# Interface swaps in a nanobody designed against SUMO

Target, small ubiquitin-related modifier (SUMO) from Lophotrochozoa: MSEEHKKDEKKDSEHINLKVSGQDGSVVLFKIKRHTPLRKLMQAYIDRTGAKKEQLRFRFDGSVINEDDTPAGLDMEDGDAIDAFQAQTGGGSN

Starting nanobody: DVQLQESGGGLVQAGGSLRLSCAASGSSVFGFLSGWWRQAPGKEREFVARIYFDGDTTLADSVKGRFTISIDSAENTLALQMNRLKPEDTAVYYCFADDDDDYWGQGTQVTVSS

Here is the predicted structure of the unmutated complex.
């Protein structure tokens, strides 16, 4: 009884820790609620890194993240990683 | 349900210092992006400072070098240290948190007399 009540009382149980890894090896940490639209995280990453959104893609578990996805909708868990990488335009095979 | 509550405002002479604090009641909302805006009489609300959970910060040019923003993760509070205050810093200061939703405080008056 008290163990489950304590889990429900943990306010940070609604937030999960996510990291966004860039291709340059950089890591930016975010802590967001499970129902927060991931567009907020993607925009914050762009704002903090100075990158342009049209040049970046965000991927979780092999799939591209869309702006209206949420951590809950993608079954993200605490400590999960998101990959940020530049869109592959015609020169990427070189 | 979540309420942001500012404290630490007041009257101070030019050159003085104040420390504003913002606490969330009910639930923590400082996990993503937080900051301070201010509004002087007859002016639009203007950005002062923002901070991300990992400590990355941005300050407005008009306060850079004088103001410092921080989060105390253990206390779930947001703070703004204001040094070398000038009369033009006189305004109502609002804390905000951008998390699952947008949360704003009621504002605290800071008045800097010359």
């Amino acid at each position: 009884m008290s163990e489950e009540h304590k889990k429900d009382e943990k306010k940070d149980s609604e937030h999960i820790n996510l990291k966004v890894s860039g291709q340059d090896g950089s890591v930016v940490l975010f802590k967001i609620k499970r129902h927060t639209p991931l567009r907020k995280l993607m925009q914050a990453y762009i704002d903090r890194t100075g990158a342009k959104k049209e040049q970046l893609r965000f991927r979780f578990d092999g799939s591209v993240i869309n702006e209206d996805d949420t951590p809950a909708g993608l079954d993200m868990e605490d400590g999960d990683a998101i990959d940020a990488f530049q869109a592959q335009t015609g020169g990427g095979s070189n | 349900d979540v309420q942001l509550q500012e404290s630490g405002g007041g009257l101070v002479q030019a050159g003085g210092s104040l420390r504003l604090s913002c606490a969330a009641s009910g639930s923590s909302v400082f996990g993503f992006l937080s900051g301070w805006w201010r509004q002087a009489p007859g002016k639009e609300r203007e950005f002062v400072a923002r901070i991300y959970f990992d400590g990355d910060t941005t300050l407005a040019d008009s306060v850079k070098g004088r103001f410092t923003i921080s989060i105390d993760s253990a206390e779930n509070t947001l703070a703004l240290q204001m040094n070398r205050l000038k009369p033009e810093d006189t305004a109502v200061y609002y804390c905000f948190a951008d998390d699952d939703d947008d949360y704003w405080g009621q504002g605290t008056q800071v008045t800097v007399s010359s």

The site spans target strand residues His15 and Val28 to Lys33, loop residues His35 and Thr36, and a helix carrying Lys40, Leu41, Ala44, Asp47 and Arg48. The binder meets it with all three CDR loops. Numbering runs sequentially along each chain, without an antibody scheme. All structures and binding outcomes here are computed predictions, not experimental measurements.

## 1. Ser27Asp and Phe32Leu

In the binder's CDR1, Ser27 grazes target Lys11 and Lys33, while Phe32 packs against target Phe30, Ile32, Lys40, Leu41 and Ala44. The mutant is predicted to strengthen binding and becomes the current lead.

Asp27 forms a salt bridge with Lys33, and Leu32 keeps the old partners except Ala44. Binder Gly31 gains a backbone-to-backbone hydrogen bond with target Lys31, although binder Asp99 releases His15. Charge pairing and a better fit between strand and helix could each contribute.

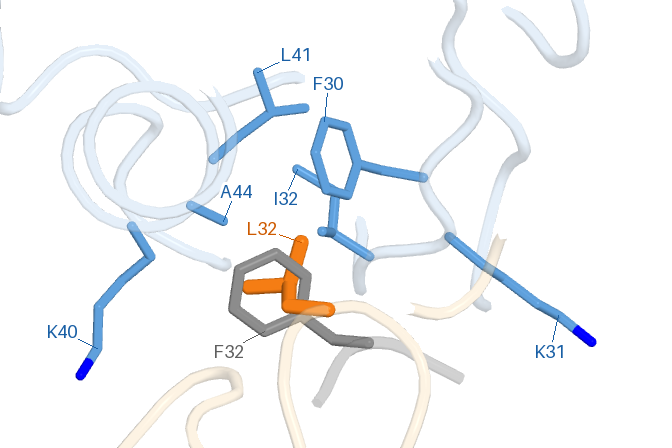
Phe32Leu beside target Phe30, Ile32 and Leu41, with the old side chain gray, the new one orange and target residues blue. Throughout, dashed lines are the polar contacts of just the one model drawn; the description keeps to bonds found in a majority of the models.

## 2. Leu32Asp and Asp56Glu

Leu32 occupies the largely nonpolar patch around target Phe30, and Asp56 in CDR2 pairs with target Arg48. These swaps are computed to be highly unfavorable. No reliable pose emerges; burying a carboxylate in that patch is the likelier problem, since Glu56 preserves its charge.

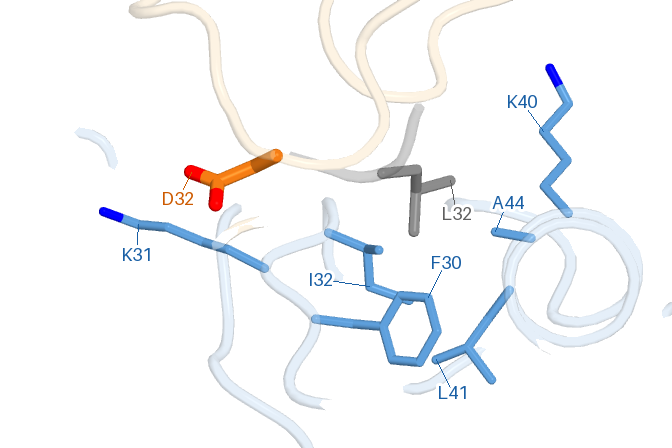
Leu32Asp with target Phe30, Ile32 and Leu41.

## 3. Gly31Trp and Asp99Thr

Gly31 bonds to the backbone of target Lys31, while Asp99 in CDR3 only skims the site. The predicted effect is negative. Trp31 contacts target His15 and Lys31 to Lys33, and Thr99 makes a backbone hydrogen bond to Lys40. However, the bond to Lys31 disappears and binder Leu32 leaves Leu41, suggesting that the added bulk displaces CDR1.

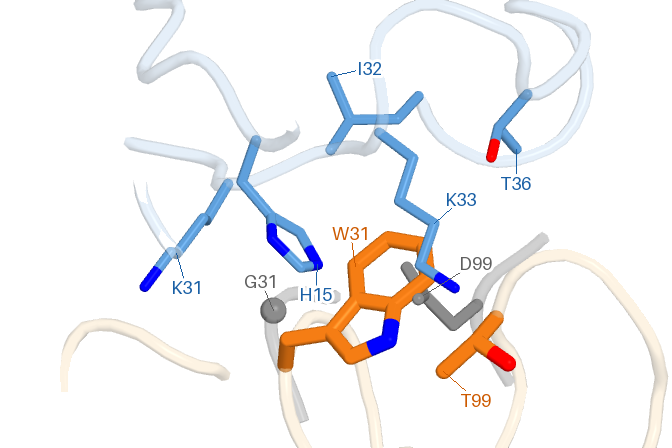
Gly31Trp and Asp99Thr near target His15, Lys31 and Lys33.

## 4. Asp27Glu and Gly31Phe

Asp27 pairs with target Lys33, and Gly31 lies against the strand at Lys31. This mutant is expected to reduce affinity. Its placement is uncertain, so crowding by the phenyl ring is only a possible explanation.

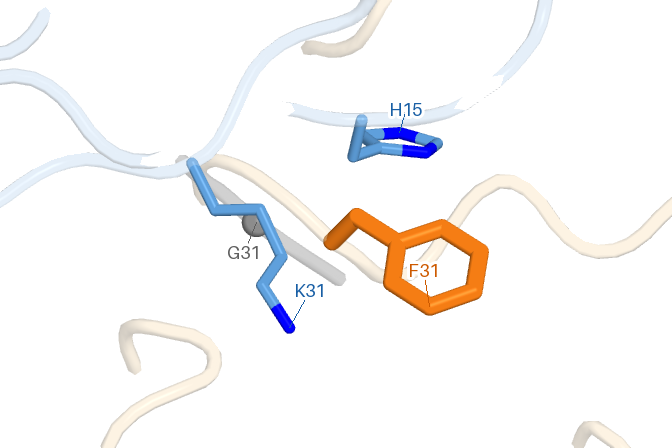
Gly31Phe beside target His15 and Lys31.

## 5. Leu32Tyr and Asp101Glu

Leu32 sits between the target's strand and helix, whereas Asp101 in CDR3 just brushes target Lys40. Binding is predicted to weaken sharply, and no dependable complex is modelled. Phenylalanine fits at position 32 in the starting design, so tyrosine's hydroxyl may be the difficulty, though Glu101 cannot be excluded.

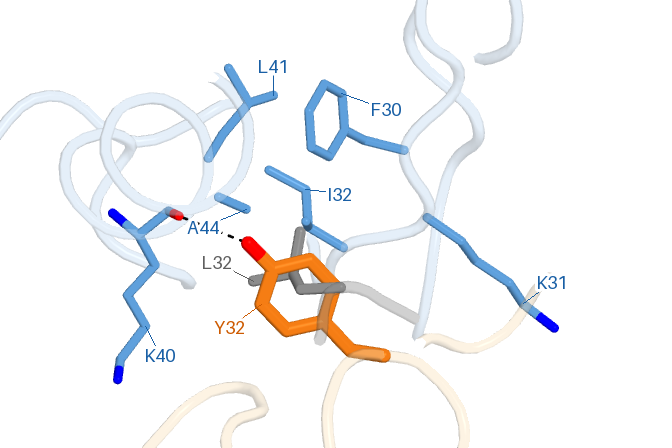
Leu32Tyr among target Phe30, Ile32 and Leu41.

## 6. Asp54Asn

Asp54 in CDR2 makes a salt bridge with target Arg48. The swap is predicted to diminish binding. Asn54 holds no stable contact, and because it is similar in size but neutral, the lost charge is the probable cause.

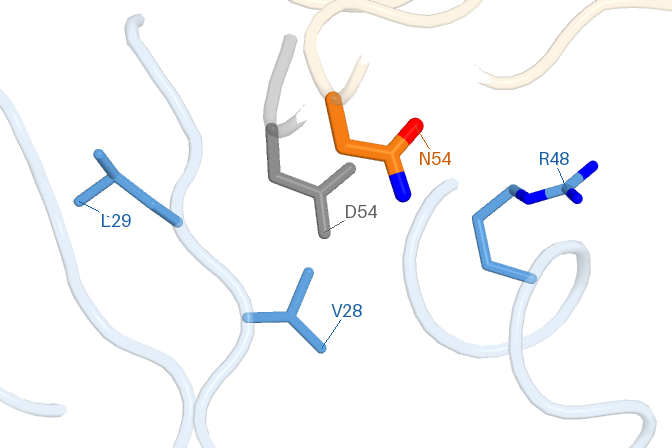
Asp54Asn near target Val28 and Arg48.

## 7. Phe53Val and Asp101Val

Phe53 in CDR2 covers target Leu29, Phe30 and Lys31, while Asp101 has only marginal contact with Lys40. The predicted effect is strongly negative. The mutant lacks a trustworthy pose, perhaps because valine is too short to cover the strand, although the second swap also removes a charge.

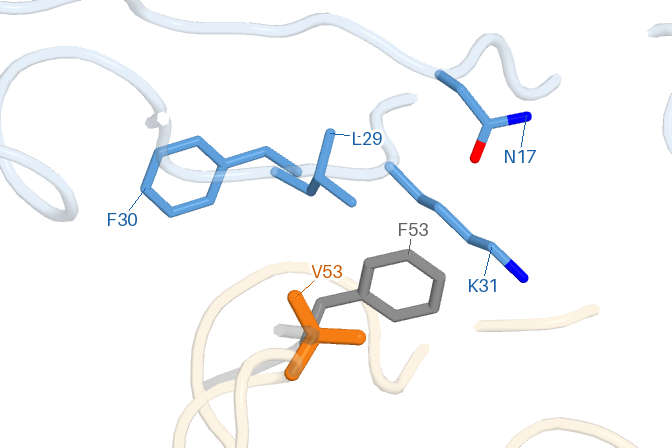
Phe53Val beside target Leu29, Phe30 and Lys31.

## 8. Tyr52Lys and Asp56Ser

Tyr52 in CDR2 rests on target Ala44 and Arg48 and hydrogen-bonds to the arginine's backbone; Asp56 pairs with its side chain. Affinity is expected to fall steeply. The binding geometry is unresolved, but trading an aromatic ring for a positive charge near Arg48 plausibly costs packing and adds repulsion.

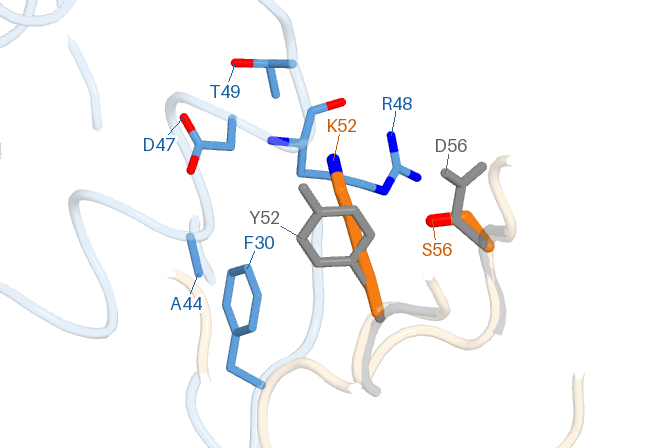
Tyr52Lys and Asp56Ser, overlaid on the earlier design's pose, with target Ala44, Asp47 and Arg48.

## 9. Gly31Ser and Leu32Phe

Gly31 supplies the backbone bond to target Lys31, and Leu32 fills the neighboring patch. The pair is computed to be unfavorable. Phe32 regains Ala44 and binder Asp99 recovers its hydrogen bond to His15. Ser31 also touches His15 but forfeits the bond to Lys31, a loss that may outweigh those gains.

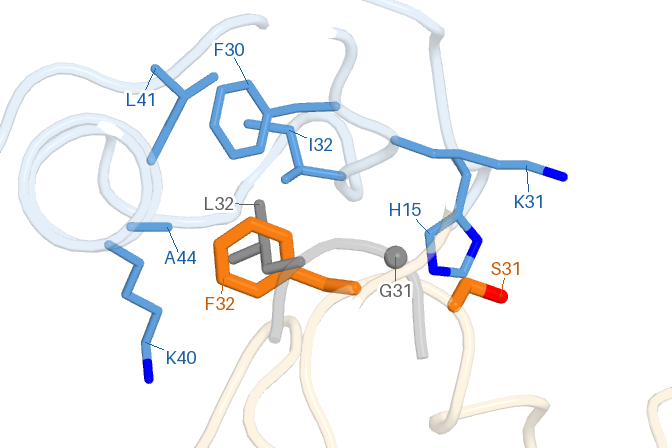
Gly31Ser and Leu32Phe with target His15, Phe30, Lys31 and Ile32.

## 10. Asp54His and Asp98Arg

Asp54 and the CDR3 residue Asp98 form salt bridges with target Arg48 and Lys40, respectively. The mutant is predicted to weaken binding. His54 contacts Val28 and hydrogen-bonds to Arg48, while Arg98 finds no lasting partner. Both salt bridges are gone, which probably matters on so basic a surface.

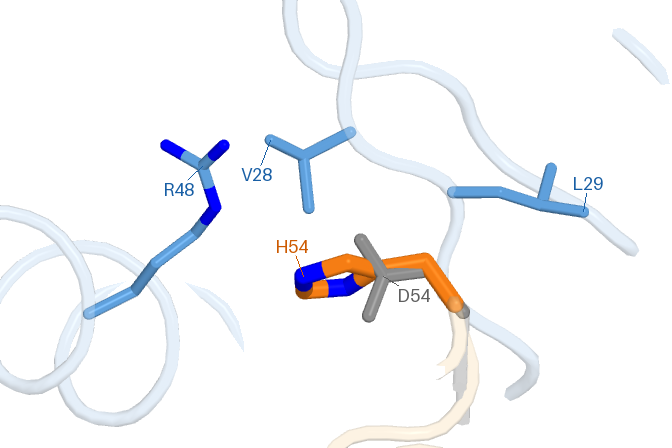
Asp54His near target Val28 and Arg48.

## 11. Ser28Thr and Asp99Ile

Ser28 in CDR1 has a backbone hydrogen bond to target His15, and Asp99 touches the site only lightly. Predicted binding is essentially unchanged, and the current lead stays. Thr28 loses the bond and Ile99 remains peripheral. Binder Val29 now packs on His15, possibly offsetting the loss of binder Asp100's salt bridge to Lys33.

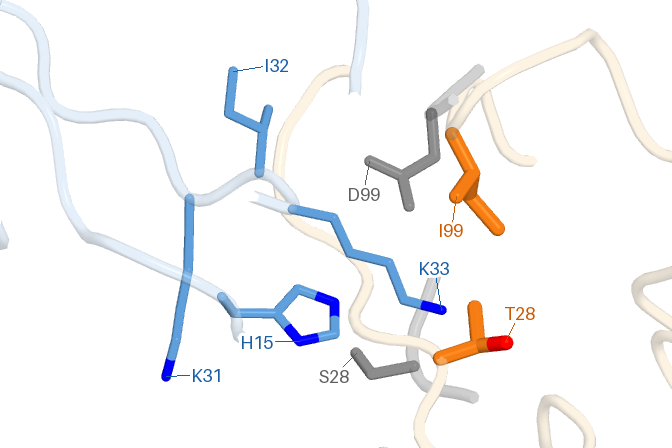
Ser28Thr and Asp99Ile with target His15, Lys31 and Lys33.

## 12. Ser28Asp and Asp99Pro

The same binder positions change, Ser28 bonded to target His15 and the loosely engaged Asp99. The computed effect is about neutral, so neither swap is kept. Asp28 retains the bond and adds a salt bridge to Lys31, Pro99 meets Lys40 and Gln43, and binder Leu33 reaches Ala44 and Asp47. Asp100 again loses its bridge to Lys33, so gains and losses may cancel.

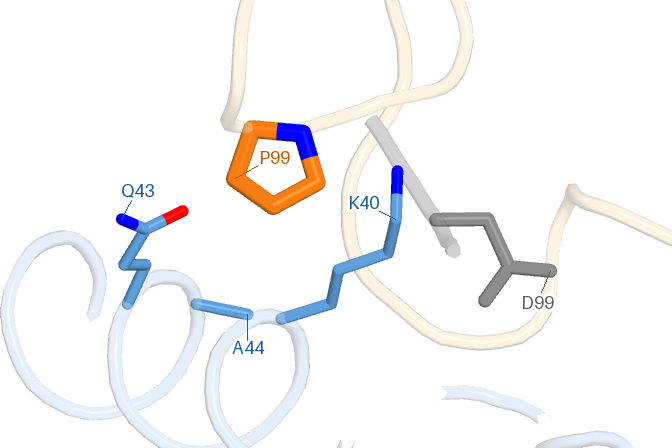
Asp99Pro with target Lys40, Gln43 and Ala44, the old binder overlaid on the new pose.

## 13. Gly31Thr and Asp101Gly

Gly31 pairs with the backbone of target Lys31, and Asp101 skirts Lys40. These swaps are expected to reduce affinity. Gly101 stays marginal, while Thr31 touches His15 without the backbone bond and binder Leu32 slips off Leu41. The resemblance to the Trp31 mutant points to position 31.

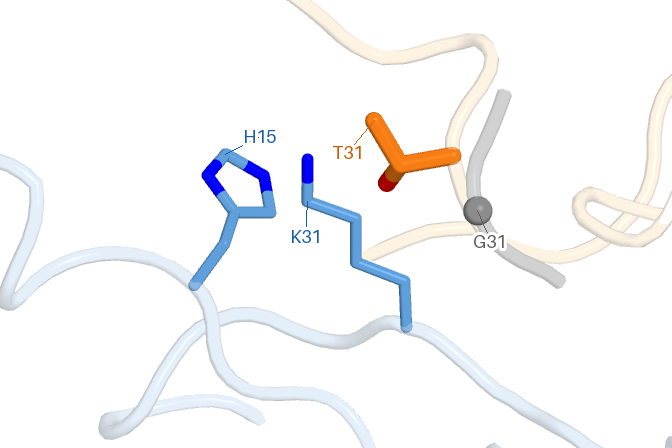
Gly31Thr beside target His15 and Lys31.

## 14. Tyr52Trp

Tyr52 lies along the target helix at Ala44 and Arg48. The swap is predicted to boost binding substantially, and this mutant becomes the current lead.

Trp52 keeps both partners, adds target Phe30 and Asp47, and hydrogen-bonds to the backbone of Ala44 instead of Arg48. The broader indole probably covers the helix more fully while still offering a hydrogen-bond donor.

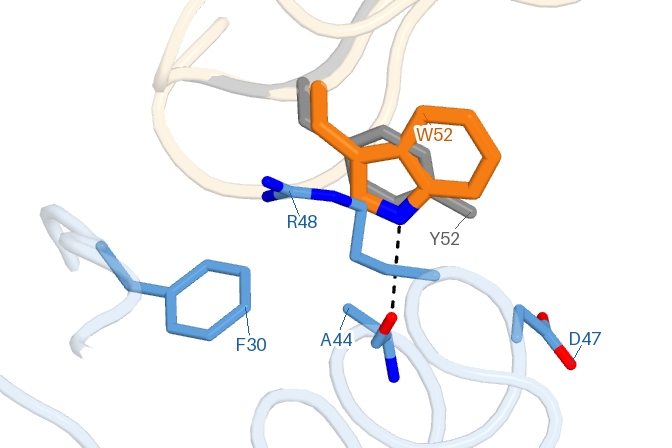
Tyr52Trp with target Phe30, Ala44, Asp47 and Arg48.

## 15. Ser28Leu and Asp56Gly

Ser28 bonds through its backbone to target His15, and Asp56 forms a salt bridge with Arg48. The mutant is expected to enhance affinity and takes over as the current lead.

Leu28 has no persistent contact and Gly56 hardly reaches Arg48, so their own contacts do not explain the gain. The loops may settle differently, as binder Val29, Leu32 and Asp54 pick up target His15, Ala44 and Val28, respectively.

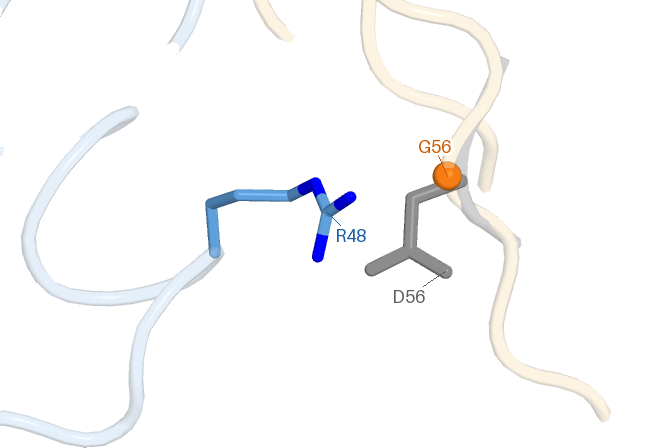
Asp56Gly beside target Arg48.

## 16. Leu32Glu

Leu32 now packs against target Phe30, Ile32, Lys40, Leu41 and Ala44. This swap is computed to be severely unfavorable, leaving no credible pose. Made alone, it supports the inference from Leu32Asp that the patch rejects a carboxylate, even with Lys40 nearby.

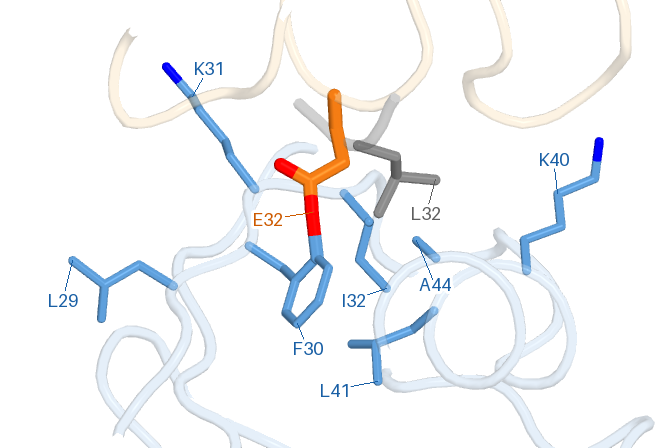
Leu32Glu among target Phe30, Ile32, Lys40 and Leu41.

## 17. Gly31Ala and Phe53Ala

Gly31 bonds to target Lys31, and Phe53 spans Leu29 to Lys31. The pair is predicted to diminish binding greatly. Ala31 preserves the backbone bond, but Ala53 scarcely meets the strand. Binder Leu32 also loses Ile32 and Leu41, and Trp52 no longer packs on Ala44. Removing the ring may loosen the whole core, although the new methyl at 31 could contribute.

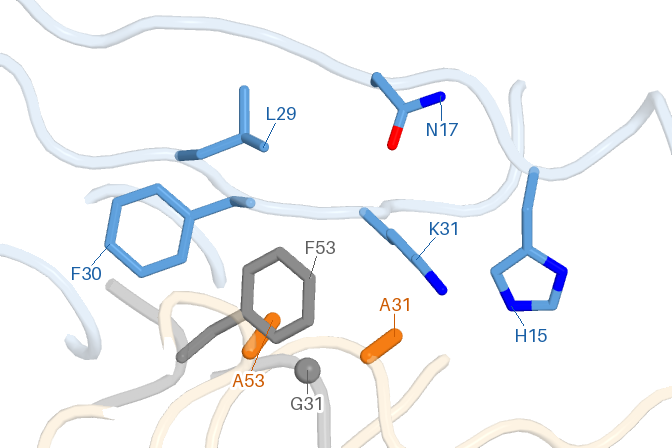
Gly31Ala and Phe53Ala with target Leu29, Phe30 and Lys31.

## The final design and what the target favors

The best design overall is mutant 15, which carries Ser27Asp, Ser28Leu, Phe32Leu, Tyr52Trp and Asp56Gly. Its interface is modelled with confidence, and it is predicted to bind far more strongly than the start.

Final sequence: DVQLQESGGGLVQAGGSLRLSCAASGDLVFGLLSGWWRQAPGKEREFVARIWFDGGTTLADSVKGRFTISIDSAENTLALQMNRLKPEDTAVYYCFADDDDDYWGQGTQVTVSS

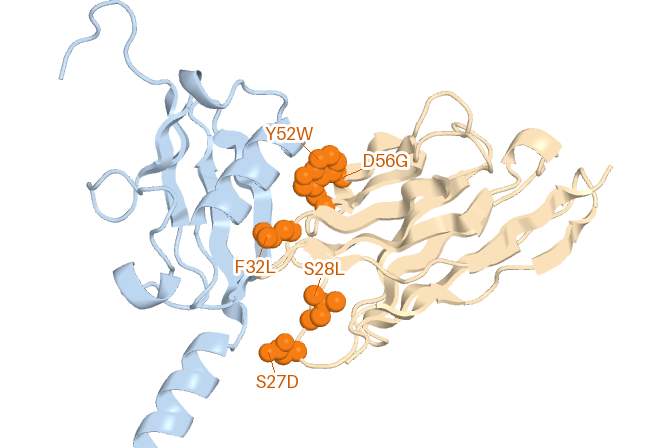
The final complex, with the target pale blue, the binder pale orange and side chains that differ from the start as orange spheres.

The predictions favor a nonpolar binder core: leucine at 32 between the target's strand and helix, tryptophan at 52 on the helix, and phenylalanine at 53 over the strand. Glycine is preferred at 31, apparently allowing close backbone pairing with target Lys31, although every replacement came with a second swap.

Around that core, binder aspartates meet the target's basic residues: 27 and 100 at Lys33, 98 and 102 at Lys40, and 54 at Arg48. Only Asp54 is tested alone. Positions 28 and 99 look tolerant, and 56 need not be acidic.

The predictions argue against charge or a hydroxyl at 32, added bulk at 31, small side chains at 53, neutralizing Asp54, and positive charges facing target Lys40 or Arg48.